The target was an Arm DNA-binding domain-containing protein from Campylobacter, or possibly just one domain of it. The binding site stretched across its beta strands and the neighbouring helices and loops, and the binder was an antibody Fv.

Target sequence: MLTQKDIDNLEIKDKRYMISVGEPKELYVRVNPTGKKVFYLRTSKFKNFITIGECQKGVLNVTNAREKAKDLLNQCMMENLSAKMIRL

Starting antibody: VH: QVQLVQSGAEVKKPGSSVKVSCKASGGIFIISTISWVRQAPGQGLEWMGGIYPLVKIANYAQKFQGRVTITADESTSTAYMELSSLRSEDTAVYYCARHINIISPGRGSDSYGFDIWGQGTTVTVSS VL: QSALTQPASVSASPGQSITISCTGTSSDIGDDALWSWYQQHPGKAPKLLIFDASRRPSGVSHRFSGSKSGNTASLTISGLQAEDEADYYCSSKTGPNSIVFGTGTKVTVL

Predicted structure:
């Protein structure tokens, strides 16, 4: 399970990469070459990662992202997610 | 199937405020950013701001910072935009539009595009 | 905060191809900018034509294609048809409060 300190210390690479935060296991952080870090949620019900938001001090940290990820996973609205509801 | 339905036209006096609603149906509100985009008569599109209901974070264009408030009510799947201290220059059609917060299919990059638009709300500011 | 620059108008005959440019400021916005294009007929809401610089949503004709290079995005309409007569807007996103639209291009089919 990554802490906010762990996330702040993630290496910035030439190509963006994504790693699991560990708890919940469906929560990921992507590190962009610019240094921007973005939280994503992966579920078996939906083939796309759901974007939670950019990691920003005082706005969204790993603790908040973990709470939102767990809420989304637990709610019945995950049963309402489908490719038909995403018009792209 | 997926729709954004906005509240009706408004006629306002200078110095007053207007609050426009945008109700989402048939789609996934919680993971959608709802943005507000206005268009003055004969003019182009202007992004005002948006809200992401999942995280309850609103973001605003610098031009509107301090005059606009964007909120969302998850229980009704409705977003709101309130513009205060109205002036004649605020006469426009106000659209809500959504983009769904996912990684683009097959690319692994963030997706960006307003794929669903409301019908527009005409706000007229006249003395 | 600054609008993206587009040509004010473009015209061509049916069957021809046109390209609309959309140029950001000269400031370094990086390769992280996300681009989209919209079609708007008079009295109607905009319709998404292109997202992520070059991708078409389902239901949008293959006659529409998009590309980007540096601070410039381009929309190409091939096989121009009468119904393509409309206003066209680009948009870029570089951050949560850094969304801008272009100045708009009126396309006329001669």
């Amino acid at each position: 399970m990554l802490t906010q300190k762990d996330i702040d210390n993630l290496e910035i690479k030439d190509k963006r990469y994504m790693i699991s935060v560990g708890e919940p296991k469906e929560l990921y952080v992507r590190v962009n070459p610019t240094g921007k870090k973005v939280f994503y949620l992966r579920t078996s019900k939906f083939k796309n990662f759901i974007t939670i938001g950019e990691c920003q001090k005082g706005v969204l940290n790993v603790t908040n992202a973990r709470e939102k990820a767990k809420d989304l996973l637990n709610q019945c609205m995950m049963e309402n997610l489908s490719a038909k509801m995403i018009r792209l | 199937q997926v729709q954004l339905v906005q509240s009706g036209a408004e006629v306002k006096k200078p110095g007053s405020s207007v609050k426009v609603s945008c109700k989402a149906s048939g789609g996934i509100f919680i993971i959608s950013t709802i943005s507000w985009v206005r268009q003055a008569p004969g003019q182009g599109l202007e992004w005002m701001g948006g809200i992401y209901p999942l995280v309850k974070i609103a973001n605003y264009a610098q031009k509107f910072q301090g005059r606009v408030t964007i909120t969302a009510d998850e229980s009704t799947s409705t977003a709101y935009m309130e513009l205060s201290s109205l002036r004649s220059e605020d006469t426009a059609v106000y659209y809500c539009a959504r983009h769904i917060n996912i990684i683009s299919p097959g690319r692994g990059s963030d997706s960006y595009g307003f794929d669903i638009w409301g019908q527009g709300t005409t706000v007229t500011v006249s003395s | 905060q600054s609008a993206l620059t587009q040509p004010a108008s473009v015209s061509a005959s049916p069957g021809q191809s046109i390209t609309i440019s959309c140029t950001g400021t000269s400031s370094d916005i990086g390769d992280d900018a996300l681009w989209s294009w919209y079609q708007q007929h008079p009295g109607k809401a905009p319709k998404l034509l292109i997202f992520d610089a070059s991708r078409r949503p389902s239901g949008v004709s293959h006659r529409f294609s998009g590309s980007k290079s540096g601070n410039t995005a381009s929309l190409t309409i091939s096989g121009l048809q009468a119904e393509d007569e409309a206003d066209y807007y680009c948009s870029s996103k570089t951050g949560p409060n850094s969304i801008v639209f272009g100045t708009g291009t009126k396309v006329t089919v001669l």

All structures and changes in binding described here were predicted, not measured. H: and L: mark the antibody's heavy and light chains, each numbered sequentially, and residues without a prefix belong to the target.

At the start, CDR-H3 lay along a target strand, making backbone hydrogen bonds with Phe49 and Thr51. CDR-H1 and CDR-H2 supplied mostly hydrophobic contacts nearby.

Round 1 tried H:Leu54Gln in CDR-H2. Judged against the starting design, its predicted hold on the target was firmer. The leucine had rested against Ile52, Lys68 and Leu72. The glutamine kept Leu72 and reached Gln75, while the backbone of H:Val55 gained a hydrogen bond to Lys68 and H:Ile30 met Cys76 and Glu79. A polar amide may have suited this partly polar helix face better. The mutation was kept.

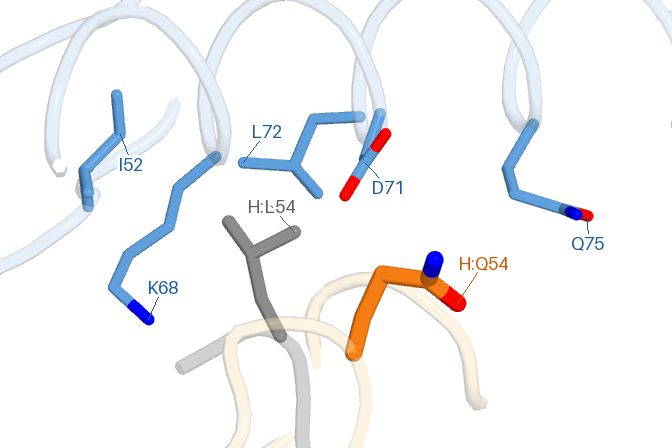
H:Leu54Gln beside Ile52, Lys68, Asp71, Leu72 and Gln75, with the old side chain gray, the new one orange and target residues blue. Dashes in these pictures mark polar contacts in a single prediction; the text counts only contacts that most of the models share.

In round 2, with H:Ile30Glu + H:Ser111Asn, predicted engagement faded sharply. H:Ile30 in CDR-H1 had nestled against Gln75, Cys76, Glu79 and Leu81, whereas H:Ser111 in CDR-H3 only grazed Leu88. The variant could not be placed reliably on the target. Putting a negative charge beside Glu79 was a plausible cause, though neither mutation was tested alone. Both were dropped.

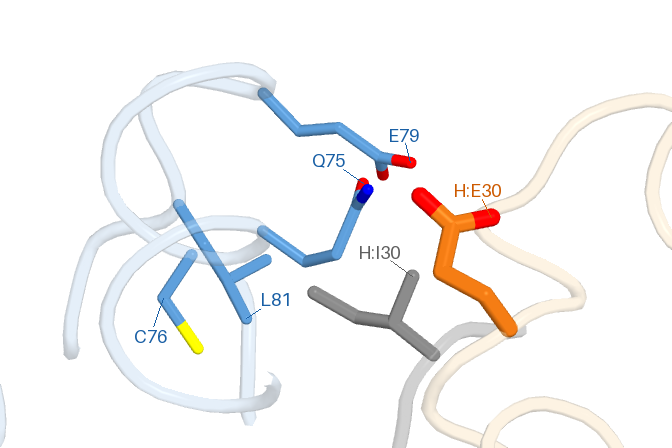
H:Ile30Glu laid onto the earlier design's pose, near Gln75, Cys76, Glu79 and Leu81.

Round 3 brought L:Ser58Ala: predicted binding held steady versus the best design so far. Serine and alanine alike only brushed Leu88 from CDR-L2, suggesting that the hydroxyl contributed little. The serine stayed.

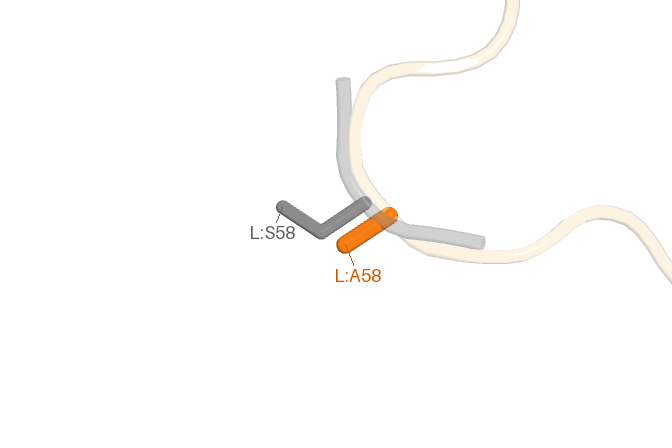
L:Ser58Ala, with no target residue close enough to be drawn.

Adding H:Ile28Met + L:Asp28Gln in round 4 was expected to make binding tighter. In CDR-H1, the isoleucine had touched Leu81 and Ile86, and the methionine retained only Ile86. The CDR-L1 position had no steady target contact before or after. Elsewhere, H:Gln54 gained a hydrogen bond to Asp71 and H:Ile30 lost Cys76. These contacts did not clearly explain the gain or single out either mutation. Both were carried forward.

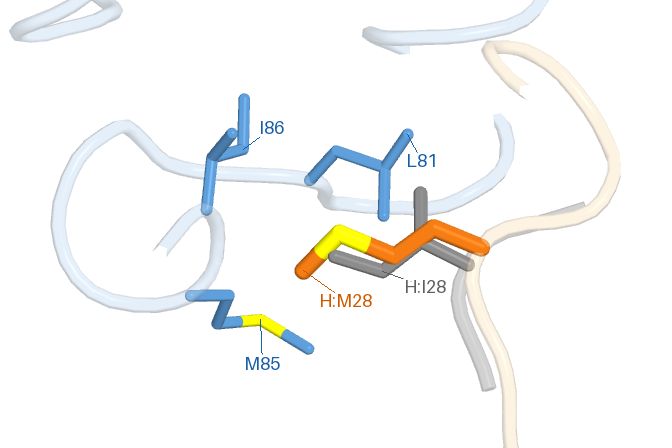
H:Ile28Met with Leu81, Met85 and Ile86.

Round 5 tested H:Ile103Met in CDR-H3. Against the best design so far, its modelled grip was firmer. Methionine preserved the packing against Tyr40 and Phe49 and the backbone pairing with Phe49, and it also reached Met18. H:Pro105 settled against Phe49 too. The longer, flexible side chain probably fitted this hydrophobic sheet surface better, outweighing the loss of its backbone hydrogen bond to Asn48 and the bond between H:Gln54 and Asp71. It was kept.

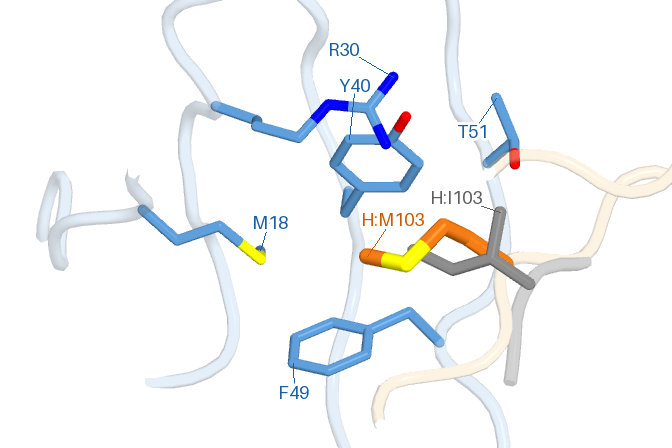
H:Ile103Met among Met18, Arg30, Tyr40, Phe49 and Thr51.

With L:Thr94Asp in round 6, engagement was predicted to remain steady. This CDR-L3 position kept its backbone hydrogen bond to Lys36 and added a salt bridge to it, but L:Asp32 lost a hydrogen bond to Asn32. The effects may have cancelled, and salt bridges often yield little where water competes for the charges. The threonine stayed.

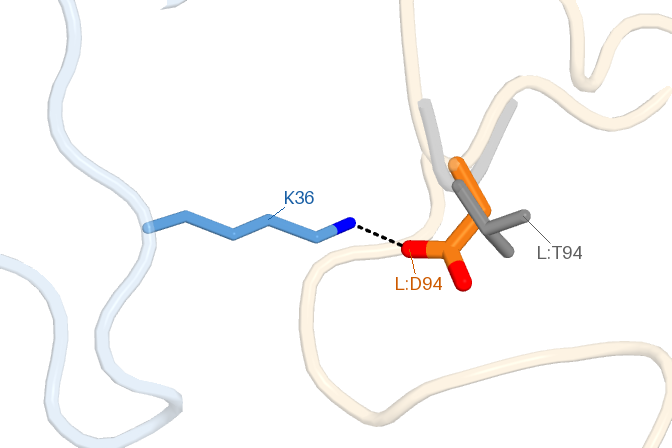
L:Thr94Asp next to Lys36.

Round 7 paired H:Tyr52Gln + H:Gly108Leu: computed binding deteriorated. In CDR-H2, glutamine preserved the tyrosine's hydrogen bond to the Thr51 backbone but not its packing against Ile52. In CDR-H3, leucine kept the glycine's backbone bonds to Arg16 and Arg30 and added packing against Arg16, Tyr17 and Met18. Losing the aromatic ring, along with packing elsewhere at Leu72 and Tyr40, may have outweighed those additions. The pair was set aside.

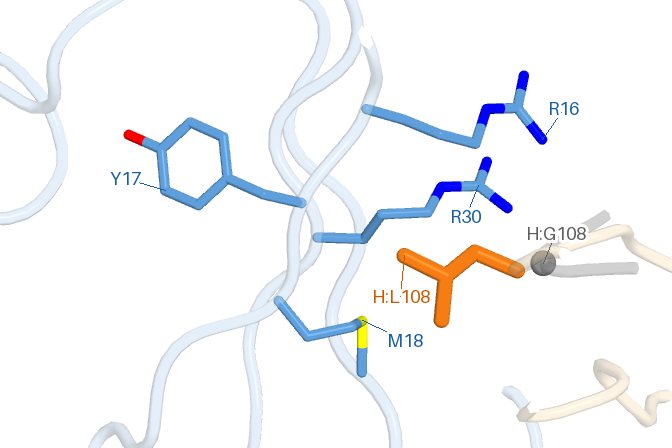
H:Gly108Leu with Arg16, Tyr17, Met18 and Arg30.

Introducing H:Asp110Met + L:Phe51Met in round 8 was expected to weaken binding. The CDR-H3 aspartate had formed a salt bridge with Arg30 and a hydrogen bond with Tyr40, and the uncharged methionine hardly met either. The light-chain framework position leaned on Leu88 before and after. That made the lost polar contacts the likelier cause, and neither mutation was kept.

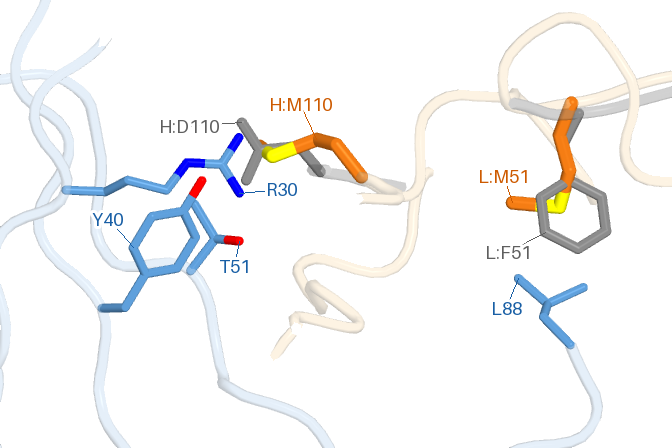
H:Asp110Met + L:Phe51Met with Arg30, Tyr40, Thr51 and Leu88.

Round 9 tried H:Ile100Pro + H:Ser109Thr, both in CDR-H3. The predicted hold was looser than that of the best design so far. Proline traded a faint contact with Ile86 for packing against Leu88, and threonine, like serine, only skimmed the target. However, H:Asp110 lost its salt bridge to Arg30 and L:Asp32 its bond to Asn32, perhaps because the loop had changed shape. The pair was discarded.

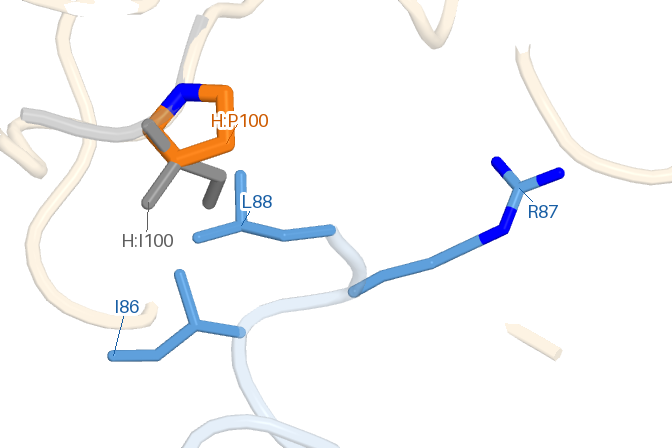
H:Ile100Pro near Ile86, Arg87 and Leu88.

With H:Ile30Arg + L:Asp32Met in round 10, modelled engagement fell steeply. Arginine gave up the isoleucine's contact with Glu79 but formed a salt bridge with Asp71 and a hydrogen bond with Gln75. In CDR-L1, methionine lost the aspartate's hydrogen bonds to Asn32 and Thr34 and its salt bridge to Lys36. The new bonds apparently could not offset that lost network and the reduced packing by H:Gln54 and H:Val55. Neither mutation went forward.

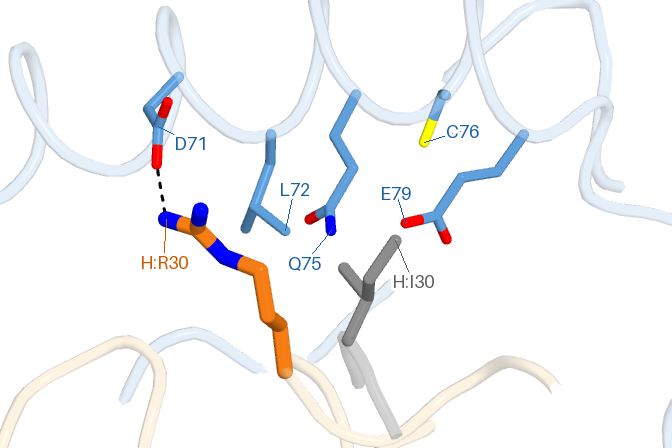
H:Ile30Arg beside Asp71, Leu72, Gln75, Cys76 and Glu79.

Round 11 combined H:Ile57Val + L:Ser58Tyr: predicted binding deteriorated greatly. In CDR-H2, isoleucine had spanned Val59, Leu60 and Lys68, whereas the shorter valine reached only Val59. The tyrosine, like the serine, merely brushed Leu88, and L:Asp32 lost its bond to Asn32. Reduced packing may have contributed, though the contacts did not fully explain so large a drop. Both were rejected.

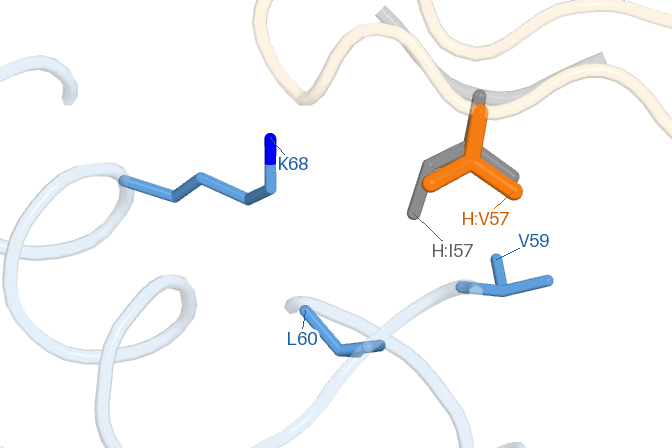
H:Ile57Val with Val59, Leu60 and Lys68.

Adding H:Val55Ala + H:Asp110Val in round 12 was expected to make binding far weaker. H:Val55 in CDR-H2 had sat against Lys68 and Leu72, and H:Asp110 had held Arg30 and Tyr40. No trustworthy bound structure emerged. Trimming a hydrophobic contact while removing a charged one may have loosened both the helix and sheet sides of the site. The pair was dropped.

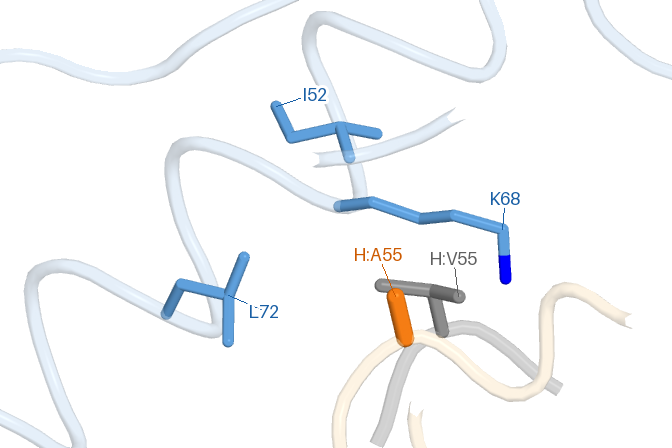
H:Val55Ala near Ile52, Lys68 and Leu72.

Round 13 tested H:Ile57Val + L:Asp32Asn. Compared with the best design so far, the computed grip was looser. Valine again lost Leu60 and Lys68. Asparagine, similar to aspartate in shape but neutral, kept only a faint contact with Asn32 in place of the polar network, hinting that the charge mattered. Either loss could have been responsible, and neither mutation was kept.

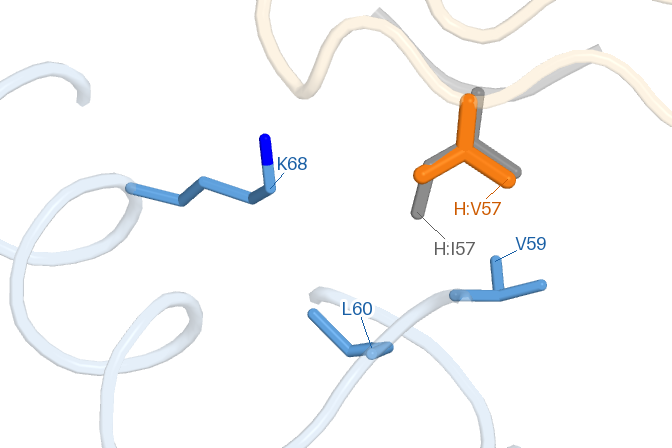
H:Ile57Val alongside Val59, Leu60 and Lys68.

In round 14, with H:Asn101Lys + L:Pro57Val, predicted engagement faded drastically. H:Asn101 in CDR-H3 had lain against Thr51 and paired with its backbone, while L:Pro57 in CDR-L2 scarcely reached Leu88. The variant had no dependable placement. A long, charged lysine might have disrupted the strand pairing, or removing the proline might have altered the light-chain loop. Both were discarded.

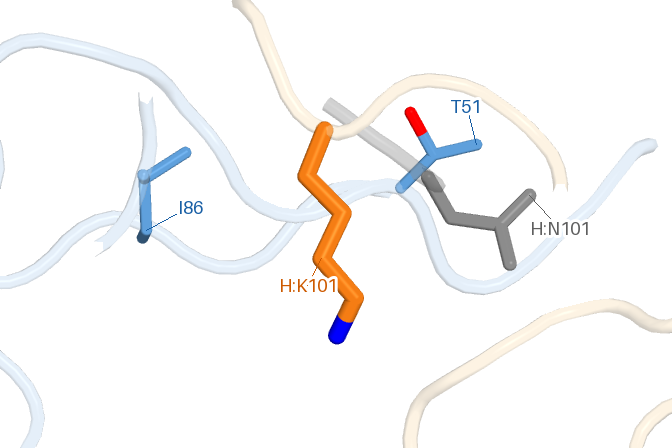
H:Asn101Lys superimposed on the earlier design's pose, with Thr51 and Ile86.

Round 15 brought H:Ser104Asp + H:Gly108Leu, both in CDR-H3: predicted binding improved over the best design so far. The aspartate, like the serine, only grazed Asn48. As in round 7, leucine covered Arg16, Tyr17 and Met18 while keeping its backbone bonds, and L:Asp32 gained a salt bridge to Arg16. The contrast suggested that H:Tyr52Gln had been the earlier liability. The leucine's packing plausibly helped here, but a contribution from the aspartate could not be excluded. Both were kept.

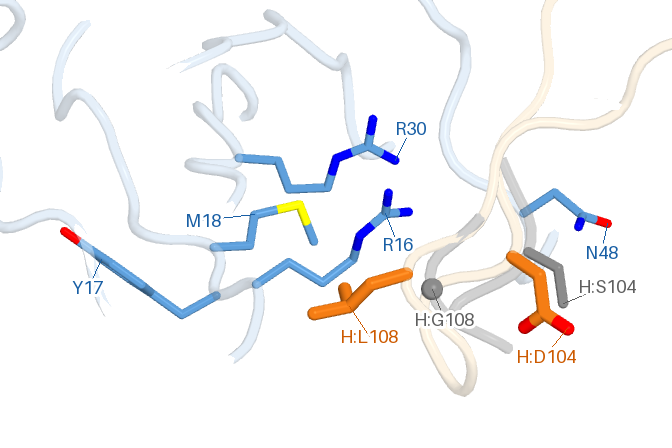
H:Ser104Asp + H:Gly108Leu with Arg16, Tyr17, Met18, Arg30 and Asn48.

Introducing H:Ile102Lys + H:Asp110Pro in round 16 was expected to make binding much weaker. Within CDR-H3, the isoleucine had rested against Asn48 and Ile86, and the aspartate had bonded to Arg30 and Tyr40. The model found no convincing bound arrangement. Lysine put a charge at a packing position, while proline removed a carboxylate and restricted the backbone, so either could have hurt. Neither was retained.

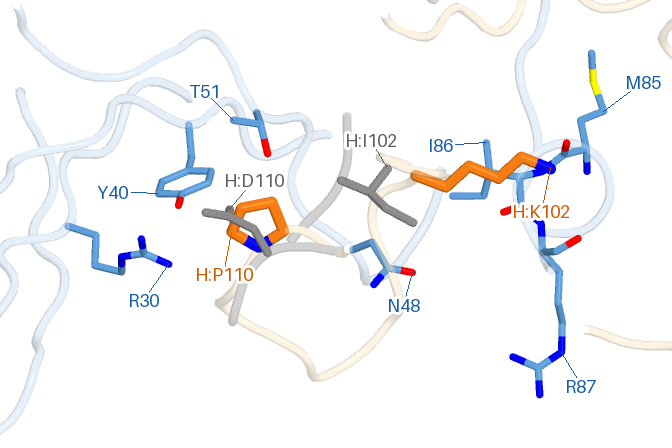
H:Ile102Lys + H:Asp110Pro laid onto the earlier design's pose, near Arg30, Tyr40, Asn48 and Ile86.

The best design overall came from round 15 and was predicted to bind far better than the starting antibody. It carried H:Ile28Met + H:Leu54Gln + H:Ile103Met + H:Ser104Asp + H:Gly108Leu + L:Asp28Gln.

Final sequence: VH: QVQLVQSGAEVKKPGSSVKVSCKASGGMFIISTISWVRQAPGQGLEWMGGIYPQVKIANYAQKFQGRVTITADESTSTAYMELSSLRSEDTAVYYCARHINIMDPGRLSDSYGFDIWGQGTTVTVSS VL: QSALTQPASVSASPGQSITISCTGTSSQIGDDALWSWYQQHPGKAPKLLIFDASRRPSGVSHRFSGSKSGNTASLTISGLQAEDEADYYCSSKTGPNSIVFGTGTKVTVL

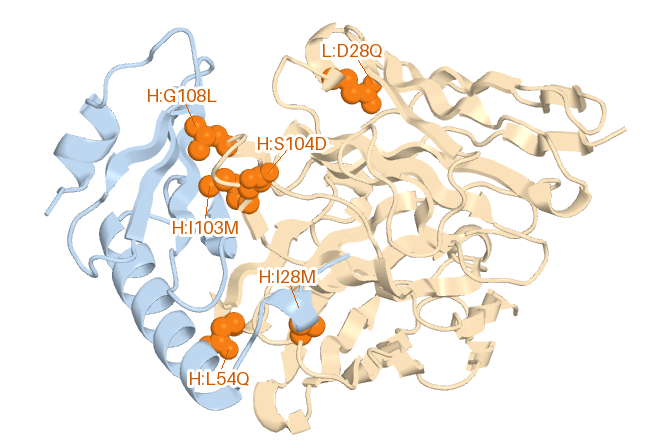
The whole final complex, with the target pale blue, the binder pale orange and the side chains that differ from the start as orange spheres.

For this target, the predictions favored a CDR-H3 whose backbone paired with Phe49 and Thr51 through H:Met103 and H:Asn101. The clearest side-chain preferences, each tested alone, were a long, flexible hydrophobe at H:103 to reach Met18, Tyr40 and Phe49, and a polar glutamine at H:54 beside Leu72 and Gln75.

Paired mutations gave less certain support for hydrophobic packing by H:Ile30, H:Val55, H:Ile57, H:Ile102 and H:Leu108, and for an aromatic ring at H:52. They also favored aspartates at H:110, facing Arg30 and Tyr40, and at L:32, facing Arg16, Asn32, Thr34 and Lys36. By the same evidence, the changes to avoid were neutralizing those aspartates, shortening H:Val55 or H:Ile57, placing charges at H:30, H:101 or H:102, and introducing proline at H:100 or H:110. A new salt bridge did not guarantee better predicted binding when existing contacts were lost along the way.